Substitutions in a minibinder against an EfeO-type cupredoxin-like protein

The target is an EfeO-type cupredoxin-like domain-containing protein from Nitrospirota.

Target sequence: MADAASPWPGRSRRDCPSRDKASRKAPRQRFRSTQLAGLVIVLCLSLSDVRPAGATSTLAPSDTDLEEQVLVKIHSRTFEPARVILHVGRKTTLVFKNHDAELHAFVPVGLFTGLHLNVSGNGAPEFGPEGFKRVIIPSEGRAEFRFVLEHPGVYPFFCDMPGHEMRGVIVVE

Starting binder sequence: QPSRKEVRVILEGPPNGEGVRVEREGDRVVLEVDMRKISSVAFFWPSDQEIEIDAPLSPDGILRITIYL

Folding the sequences together gives this model.
């Protein structure tokens, strides 16, 4: 029985002092800083050992035929399977698990454009003006995506780590 | 170690933080990002944590991201 009493120090640092080392390095030059400027916001959030209610809901999918779950393993610089079939209108859970010792990415092309997306796991997701761009998945890590597709089509995906040459395709019917 | 989660958010855009608003709503954080000014929002957390992010579509060019901790 681990110390479930959680010896939380009462010292919450929700407004973590600026740890934005990148911004502290403030570009010494005015060289096109708008495209190179970065702001690092560090959210230091304190949470008790109470599980968020959202975590419970992510584990309670309906067993209707309107749901589907697919796992893609990443092993030996390969997506397994490399061809995934999904369906319009289903509550879809797509999981990537990285079994390699190196970082990998999942970069979808067009799949999530304009789509409401839930991302969980221990990857590092990135968003741009057109929505989700990619997730970097650490060794032994996981990225989970929940969504409902609206458009059939063929949507390539790849890992963008230099030299990895890893590709797949999602076929939406 | 304390039972707290840390999420680092890295944005590419105006260095003064223009176009970004952060609001705490109980057990969640809402990040509003004006994607007309911000070109990228990246999330990082330690690999021993699991974080959930909800990103609904926004027709006004404002990306509204809810982070559940």
């Amino acid at each position: 029985m681990a110390d479930a009493a959680s010896p939380w120090p009462g010292r919450s640092r929700r407004d973590c002092p600026s740890r934005d080392k990148a911004s502290r390095k403030a570009p010494r030059q005015r060289f096109r800083s708008t495209q190179l400027a970065g702001l690092v916001i560090v959210l230091c959030l304190s949470l008790s050992d109470v599980r968020p209610a959202g975590a419970t809901s992510t584990l309670a999918p309906s067993d209707t035929d309107l749901e589907e779950q697919v796992l893609v393993k990443i092993h030996s610089r390969t997506f397994e399977p490399a061809r995934v079939i999904l369906h319009v209108g289903r509550k879809t859970t797509l999981v990537f698990k990285n079994h390699d010792a190196e970082l990998h990415a999942f970069v979808p092309v067009g799949l999530f454009t304009g789509l409401h997306l839930n991302v969980s796991g221990n990857g590092a997701p990135e968003f741009g003006p057109e929505g989700f761009k990619r997730v970097i998945i650490p060794s032994e890590g996981r990225a989970e995506f929940r969504f409902v597709l609206e458009h059939p089509g063929v949507y390539p995906f790849f890992c963008d780590m230099p030299g990895h040459e890893m590709r797949g395709v999602i076929v939406v019917e | 170690q304390p039972s707290r989660k840390e999420v680092r958010v890295i944005l590419e855009g105006p260095p003064n933080g223009e176009g970004v608003r952060v609001e705490r709503e109980g057990d969640r954080v809402v990040l509003e990002v004006d994607m007309r000014k911000i070109s990228s929002v990246a999330f990082f957390w330690p690999s021993d944590q699991e974080i959930e992010i909800d990103a609904p579509l926004s027709p006004d060019g404002i990306l509204r991201i809810t982070i559940y901790l």

All structures and binding outcomes here are computed predictions, and none has been measured in an experiment.

In trial 1, F43L, applied to the starting binder, yields equivalent predicted binding. Leucine, like phenylalanine, forms a backbone hydrogen bond with target P125 and rests against target P125 and F127. The binder moves, and its I53 gains contact with target V119 and F127. A smaller hydrophobic side chain apparently suffices here. A tie is not carried forward, so the starting design remains the incumbent, the best so far.

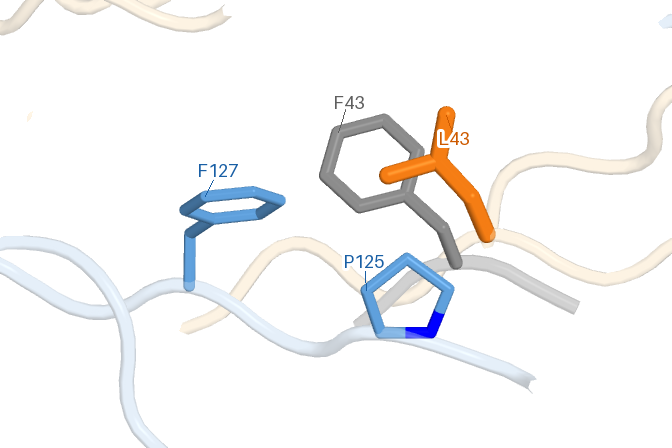
F43L beside target P125 and F127, with the old side chain in gray, the new one in orange and target residues in blue. Only one of the repeated predictions is pictured each time, with dashes for its possible hydrogen bonds; the text follows the consensus of the predictions, so the two can differ.

What Q1N+F44N produces in trial 2 is essentially unaltered predicted binding. Binder position 1 has no lasting contact in either form. Binder F44 lies against target A124, and the polar asparagine gives up that contact as the binder resettles, which suggests that the ring contributes little.

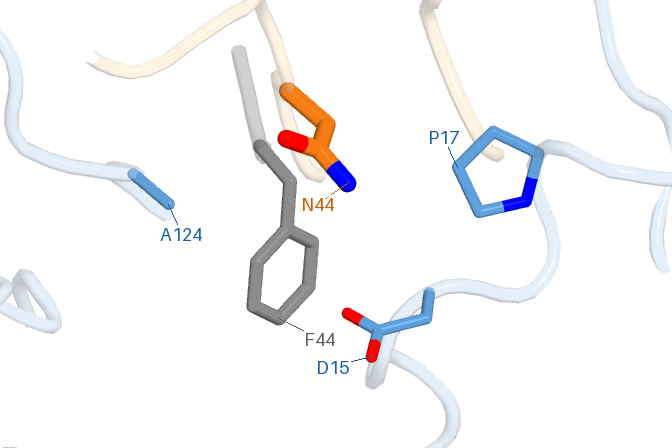
F44N with target D15, P17 and A124.

In trial 3, K5V+A55W is predicted to be detrimental to binding, and the pair is discarded. Binder V5 gains a backbone hydrogen bond to target L45 and meets target L47. Binder W55 keeps alanine's backbone bond to target L117 and its contact with target F127, and also presses against target L117 and G131. Meanwhile target F127 loses binder L63 and gains binder I53. The large indole may disturb the fit around F127, though neither substitution is tested alone.

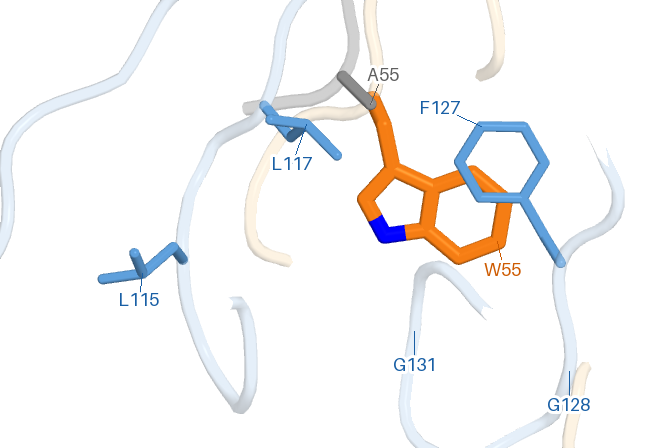
A55W among target L115, L117, F127, G128 and G131.

Swapping in L11F+I51V in trial 4 is expected to leave an equally good binder. The binder's placement changes, but neither residue at its position 11 engages the target consistently. Binder position 51 bonds to target G121 through the backbone, which valine does as readily as isoleucine.

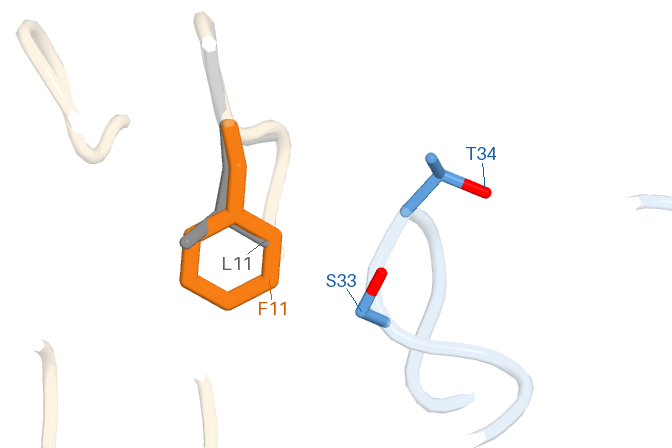
L11F near target S33 and T34, with the old binder superimposed on the new pose.

In trial 5, G13K+M35L yields a far looser binder in the prediction and is rejected. Binder position 13 makes no regular contact before or after, and L35 covers target G128 and P129 as methionine does. The binder repositions, losing the hydrogen bond from its S40 to target E126 while its K5 reaches target L47. These contacts hardly explain so large a loss. One loop may need glycine's backbone freedom, or the other methionine's flexible, unbranched chain.

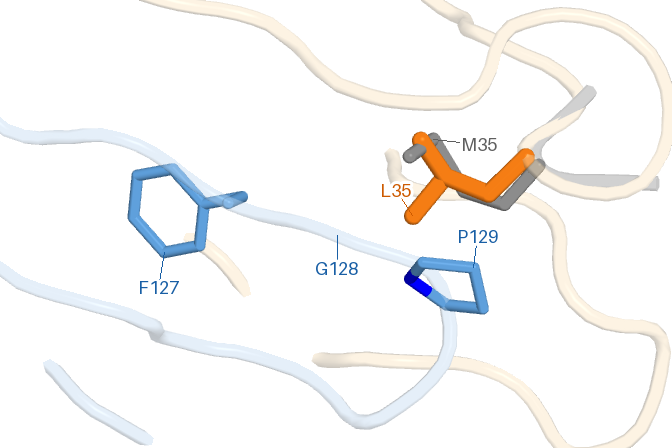
M35L beside target F127, G128 and P129, with the old binder overlaid on the new pose.

What R8L+I51L produces in trial 6 is much the same computed binding. Binder L8 finds a hydrophobic contact with target V40 that arginine lacks, and binder R4 meets target C44, without evident benefit. Binder L51 retains the backbone bond to target G121, so this position seems indifferent to the choice among branched aliphatic residues.

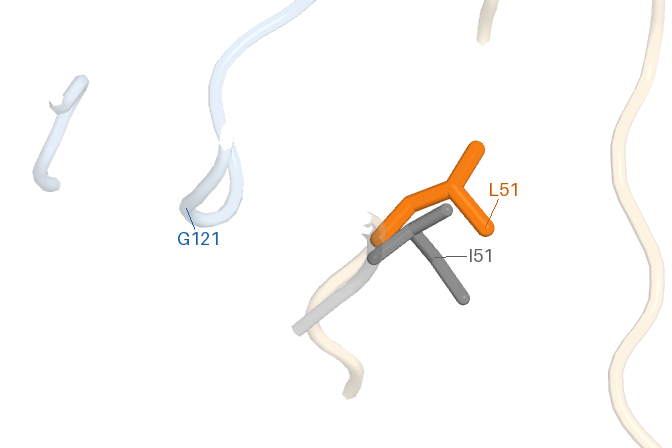
I51L next to target G121.

In trial 7, N16S+W45Q is predicted to be beneficial for binding, and the pair enters the incumbent. Binder position 16 has no settled partner in either form. Binder W45 spreads over target G121, N122 and P125 and hydrogen-bonds to the G121 backbone. Glutamine instead bonds to the backbone of target N122 and G123, and binder I53 gains contact with target F127. A slimmer side chain plausibly fits this glycine-rich target loop better, although a contribution from N16S cannot be excluded.

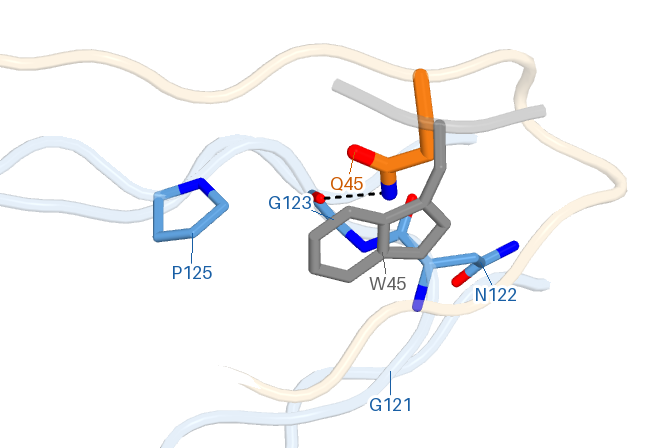
W45Q with target G121, N122, G123 and P125.

Swapping in S3R+E52R in trial 8 leaves predicted binding level with the new incumbent. Binder S3 has a backbone bond to target L47, whereas R3 only brushes target L45 and S46. Binder R52 still lies across target N118 and S120, but loses glutamate's hydrogen bond to N118 and brings a positive charge near target R146. The contacts do not explain why this is tolerated.

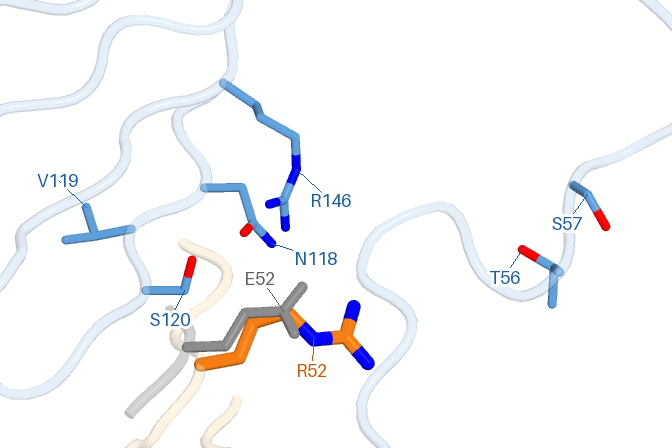
E52R with target residues including N118, S120 and R146.

In trial 9, P56V, applied to the incumbent, yields tighter predicted binding and is kept. Both residues lean on target H116, but their neighbors adjust. Binder I53 gains a hydrogen bond from its backbone to target N118 and a contact with target V119, and binder L57 moves from target G114 to E130. Binder E52 stops resting on target N118, and binder D54 loses its hydrogen bond to target H116. Position 56 lies in a binder strand that pairs with a target strand. Proline restricts the backbone and lacks an amide hydrogen, whereas valine favors strands, so a more regular pairing is a reasonable inference.

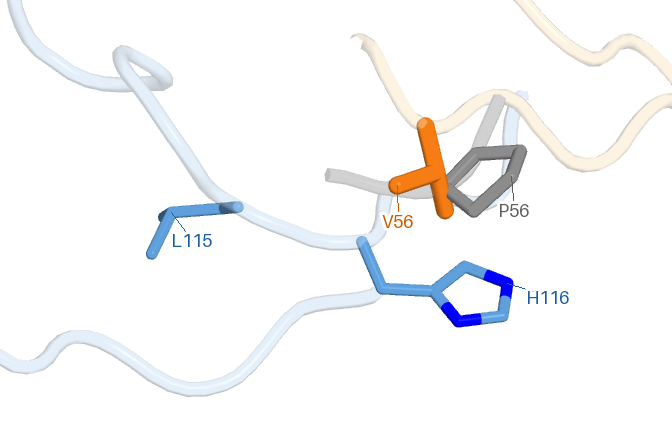
P56V beside target L115 and H116.

What K5E produces in trial 10 is unchanged predicted binding. In the current incumbent, binder K5 has a backbone bond to target L45, which glutamate trades for contact with target L47. Binder I51 also reaches target P125, while binder F44 leaves target A124. The sign of the charge at position 5 seems unimportant.

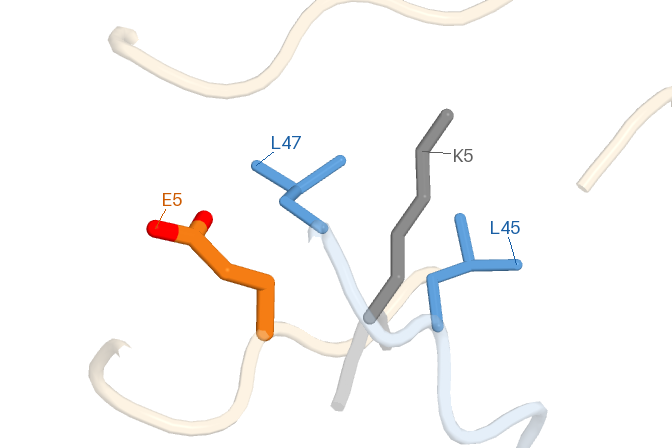
K5E near target L45 and L47, with the old binder superimposed on the new pose.

In trial 11, P14A+D54A is predicted to be neutral for binding. Binder A14 grazes target A37 and L39, where proline has no stable contact. Binder A54 gives up aspartate's contact with target H116 and its hydrogen bond to target N118. Binder I53 also loses the contacts it gained with P56V, which suggests that they do not by themselves account for that improvement.

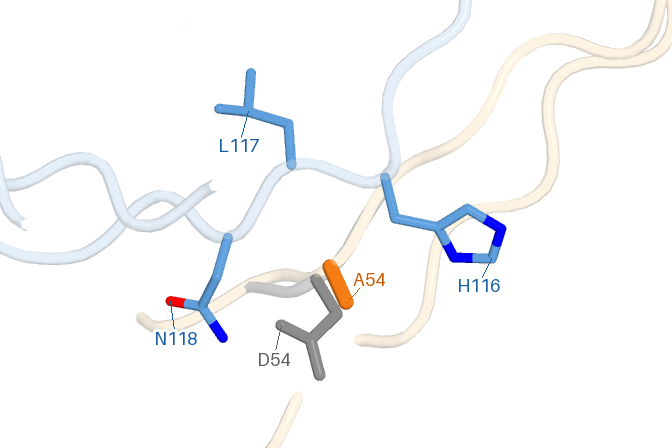
D54A with target H116, L117 and N118.

Swapping in S3V+R24Q in trial 12 is expected to leave binding about as strong. Binder S3 now only skims target S46 and L47, and valine makes a backbone bond to L47, while binder R8 loses target V42. Neither residue at binder position 24 holds a contact. An extra bond near the binder's N terminus brings no apparent net gain.

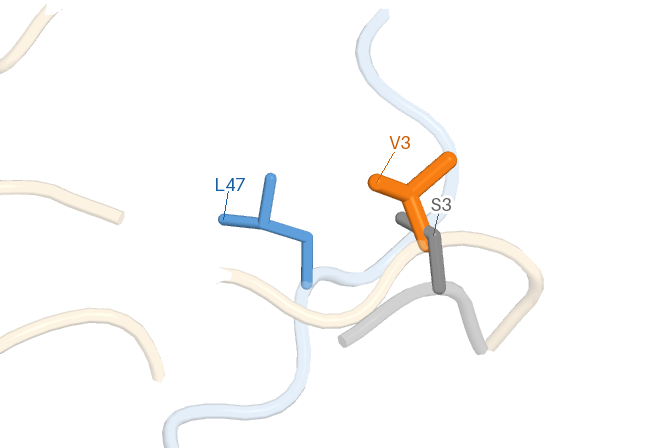
S3V next to target L47, with the old binder overlaid on the new pose.

In trial 13, S40R+S47R yields a binder predicted to match the incumbent. Binder R40 replaces serine's hydrogen bond to target E126 with a salt bridge, but also approaches target R134, so attraction and repulsion may cancel. Binder R47 keeps the bond from its backbone to target N122 and adds contact with target P138.

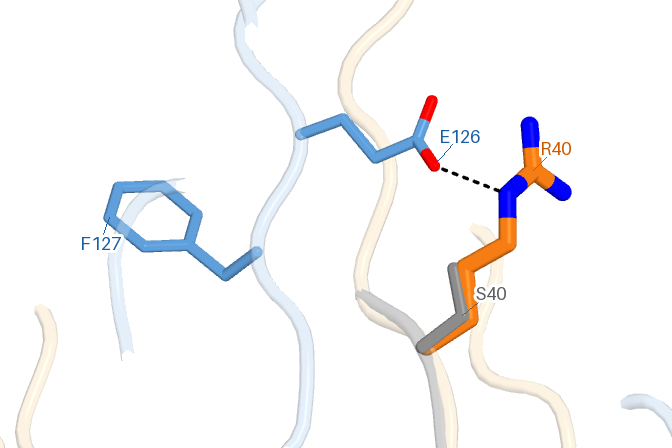
S40R beside target E126 and F127, with the old binder superimposed on the new pose.

What I10V produces in trial 14 is comparable modelled binding. Valine is one carbon smaller but still sits against target V40, which probably preserves what this hydrophobic contact offers. Binder I53 again loses its bond to target N118 and its side-chain contact with target V119, at no clear cost.

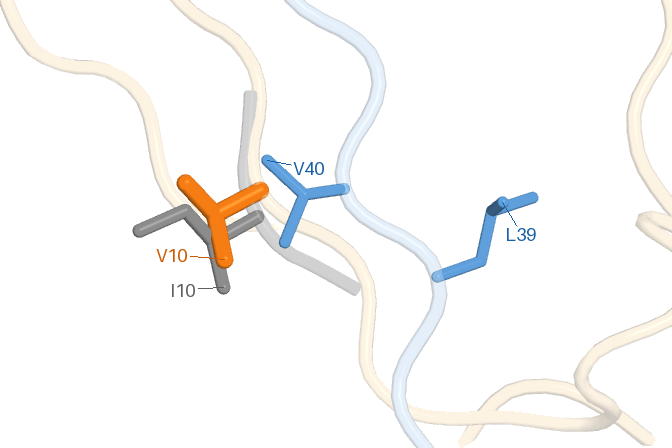
I10V with target L39 and V40.

In trial 15, R4N+Q45I is computed to be neutral relative to the incumbent. Binder N4 loses arginine's faint contact with target C44, L45 and S46. The binder shifts, and its K5 and V7 lose their backbone bonds to target L45 and L43. Binder I45 rests on target N122 without glutamine's hydrogen bonds. Those bonds therefore look dispensable, and any gain at this position in trial 7 may owe more to removing tryptophan's bulk.

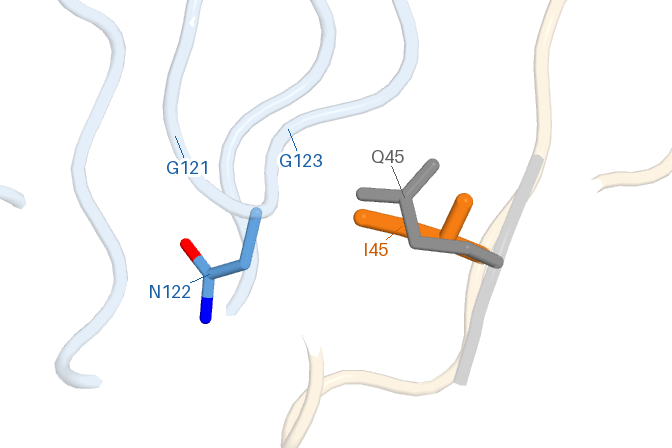
Q45I near target G121, N122 and G123, with the old binder overlaid on the new pose.

Swapping in E50D in trial 16 is predicted to leave an equally good binder. The shorter acid keeps both the contact with target G121 and the salt bridge to target R142, so either length appears to serve. Binder R8 and I10 lose target V42 and V40 without a visible penalty.

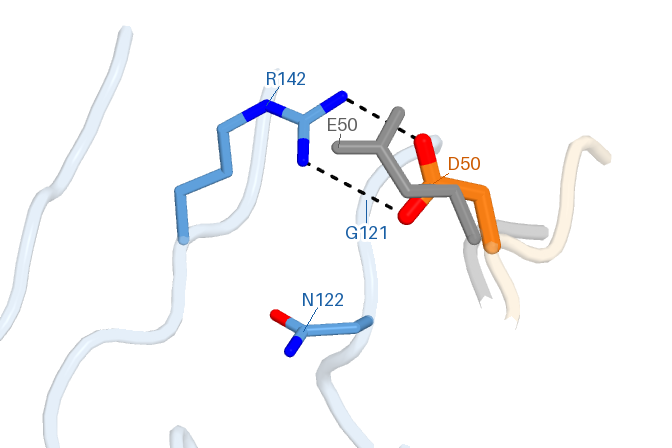
E50D with target G121, N122 and R142.

In trial 17, L11W yields predicted binding equivalent to the incumbent's. Binder L11 has a backbone bond to target L39 and lies against target I41, whereas tryptophan settles on target G38. The binder moves, and its K5 and V7 again lose their backbone bonds, suggesting that the exact pairing of its first strand matters little.

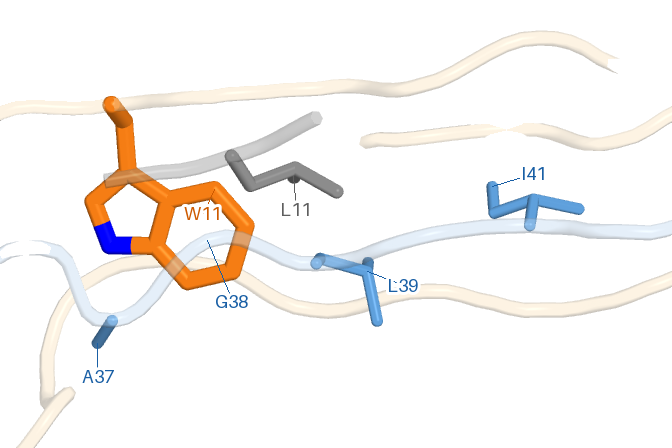
L11W among target A37, G38, L39 and I41.

The best design overall is the incumbent from trial 9, carrying N16S+W45Q+P56V. It is predicted to bind far better than the starting design, and its interface is modelled with confidence.

Final binder sequence: QPSRKEVRVILEGPPSGEGVRVEREGDRVVLEVDMRKISSVAFFQPSDQEIEIDAVLSPDGILRITIYL

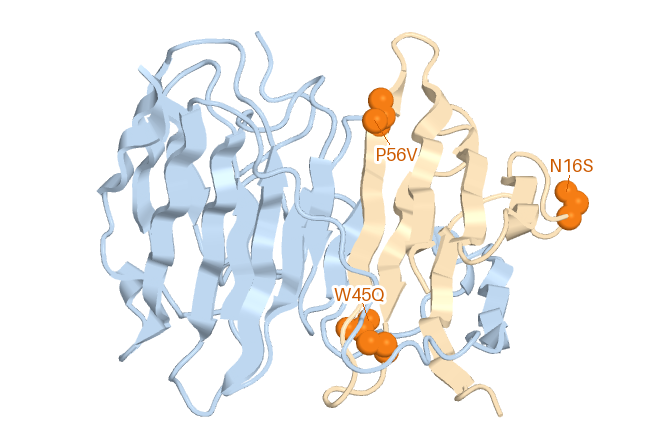
The final complex, with the target in pale blue, the binder in pale orange and the side chains that differ from the start as orange spheres.

The predictions favor a binder that pairs its strands with the target's backbone. Binder V41 and F43 bond to target F127 and P125, and binder I51, I53 and A55 bond to target G121, V119 and L117. Hydrophobic side chains at binder positions 43, 53, 55, 63 and 65 gather around target F127. Acids at binder positions 50 and 52 face target R142 and R146, although the second charge appears optional. Binder residues 5 to 11 also pair with target residues 39 to 45, but this pairing can partly come apart without predicted cost.

The clearest preference is for strand-forming valine over proline at binder position 56. A medium-sized residue, glutamine or isoleucine, appears to suit position 45, with serine at 16 possibly helping, and positions 43 and 51 accept other aliphatic side chains. The combinations to avoid are K5V+A55W, which adds bulk beside target F127, and above all G13K+M35L, so the predictions favor keeping a small residue at binder position 55, glycine at 13 and methionine at 35.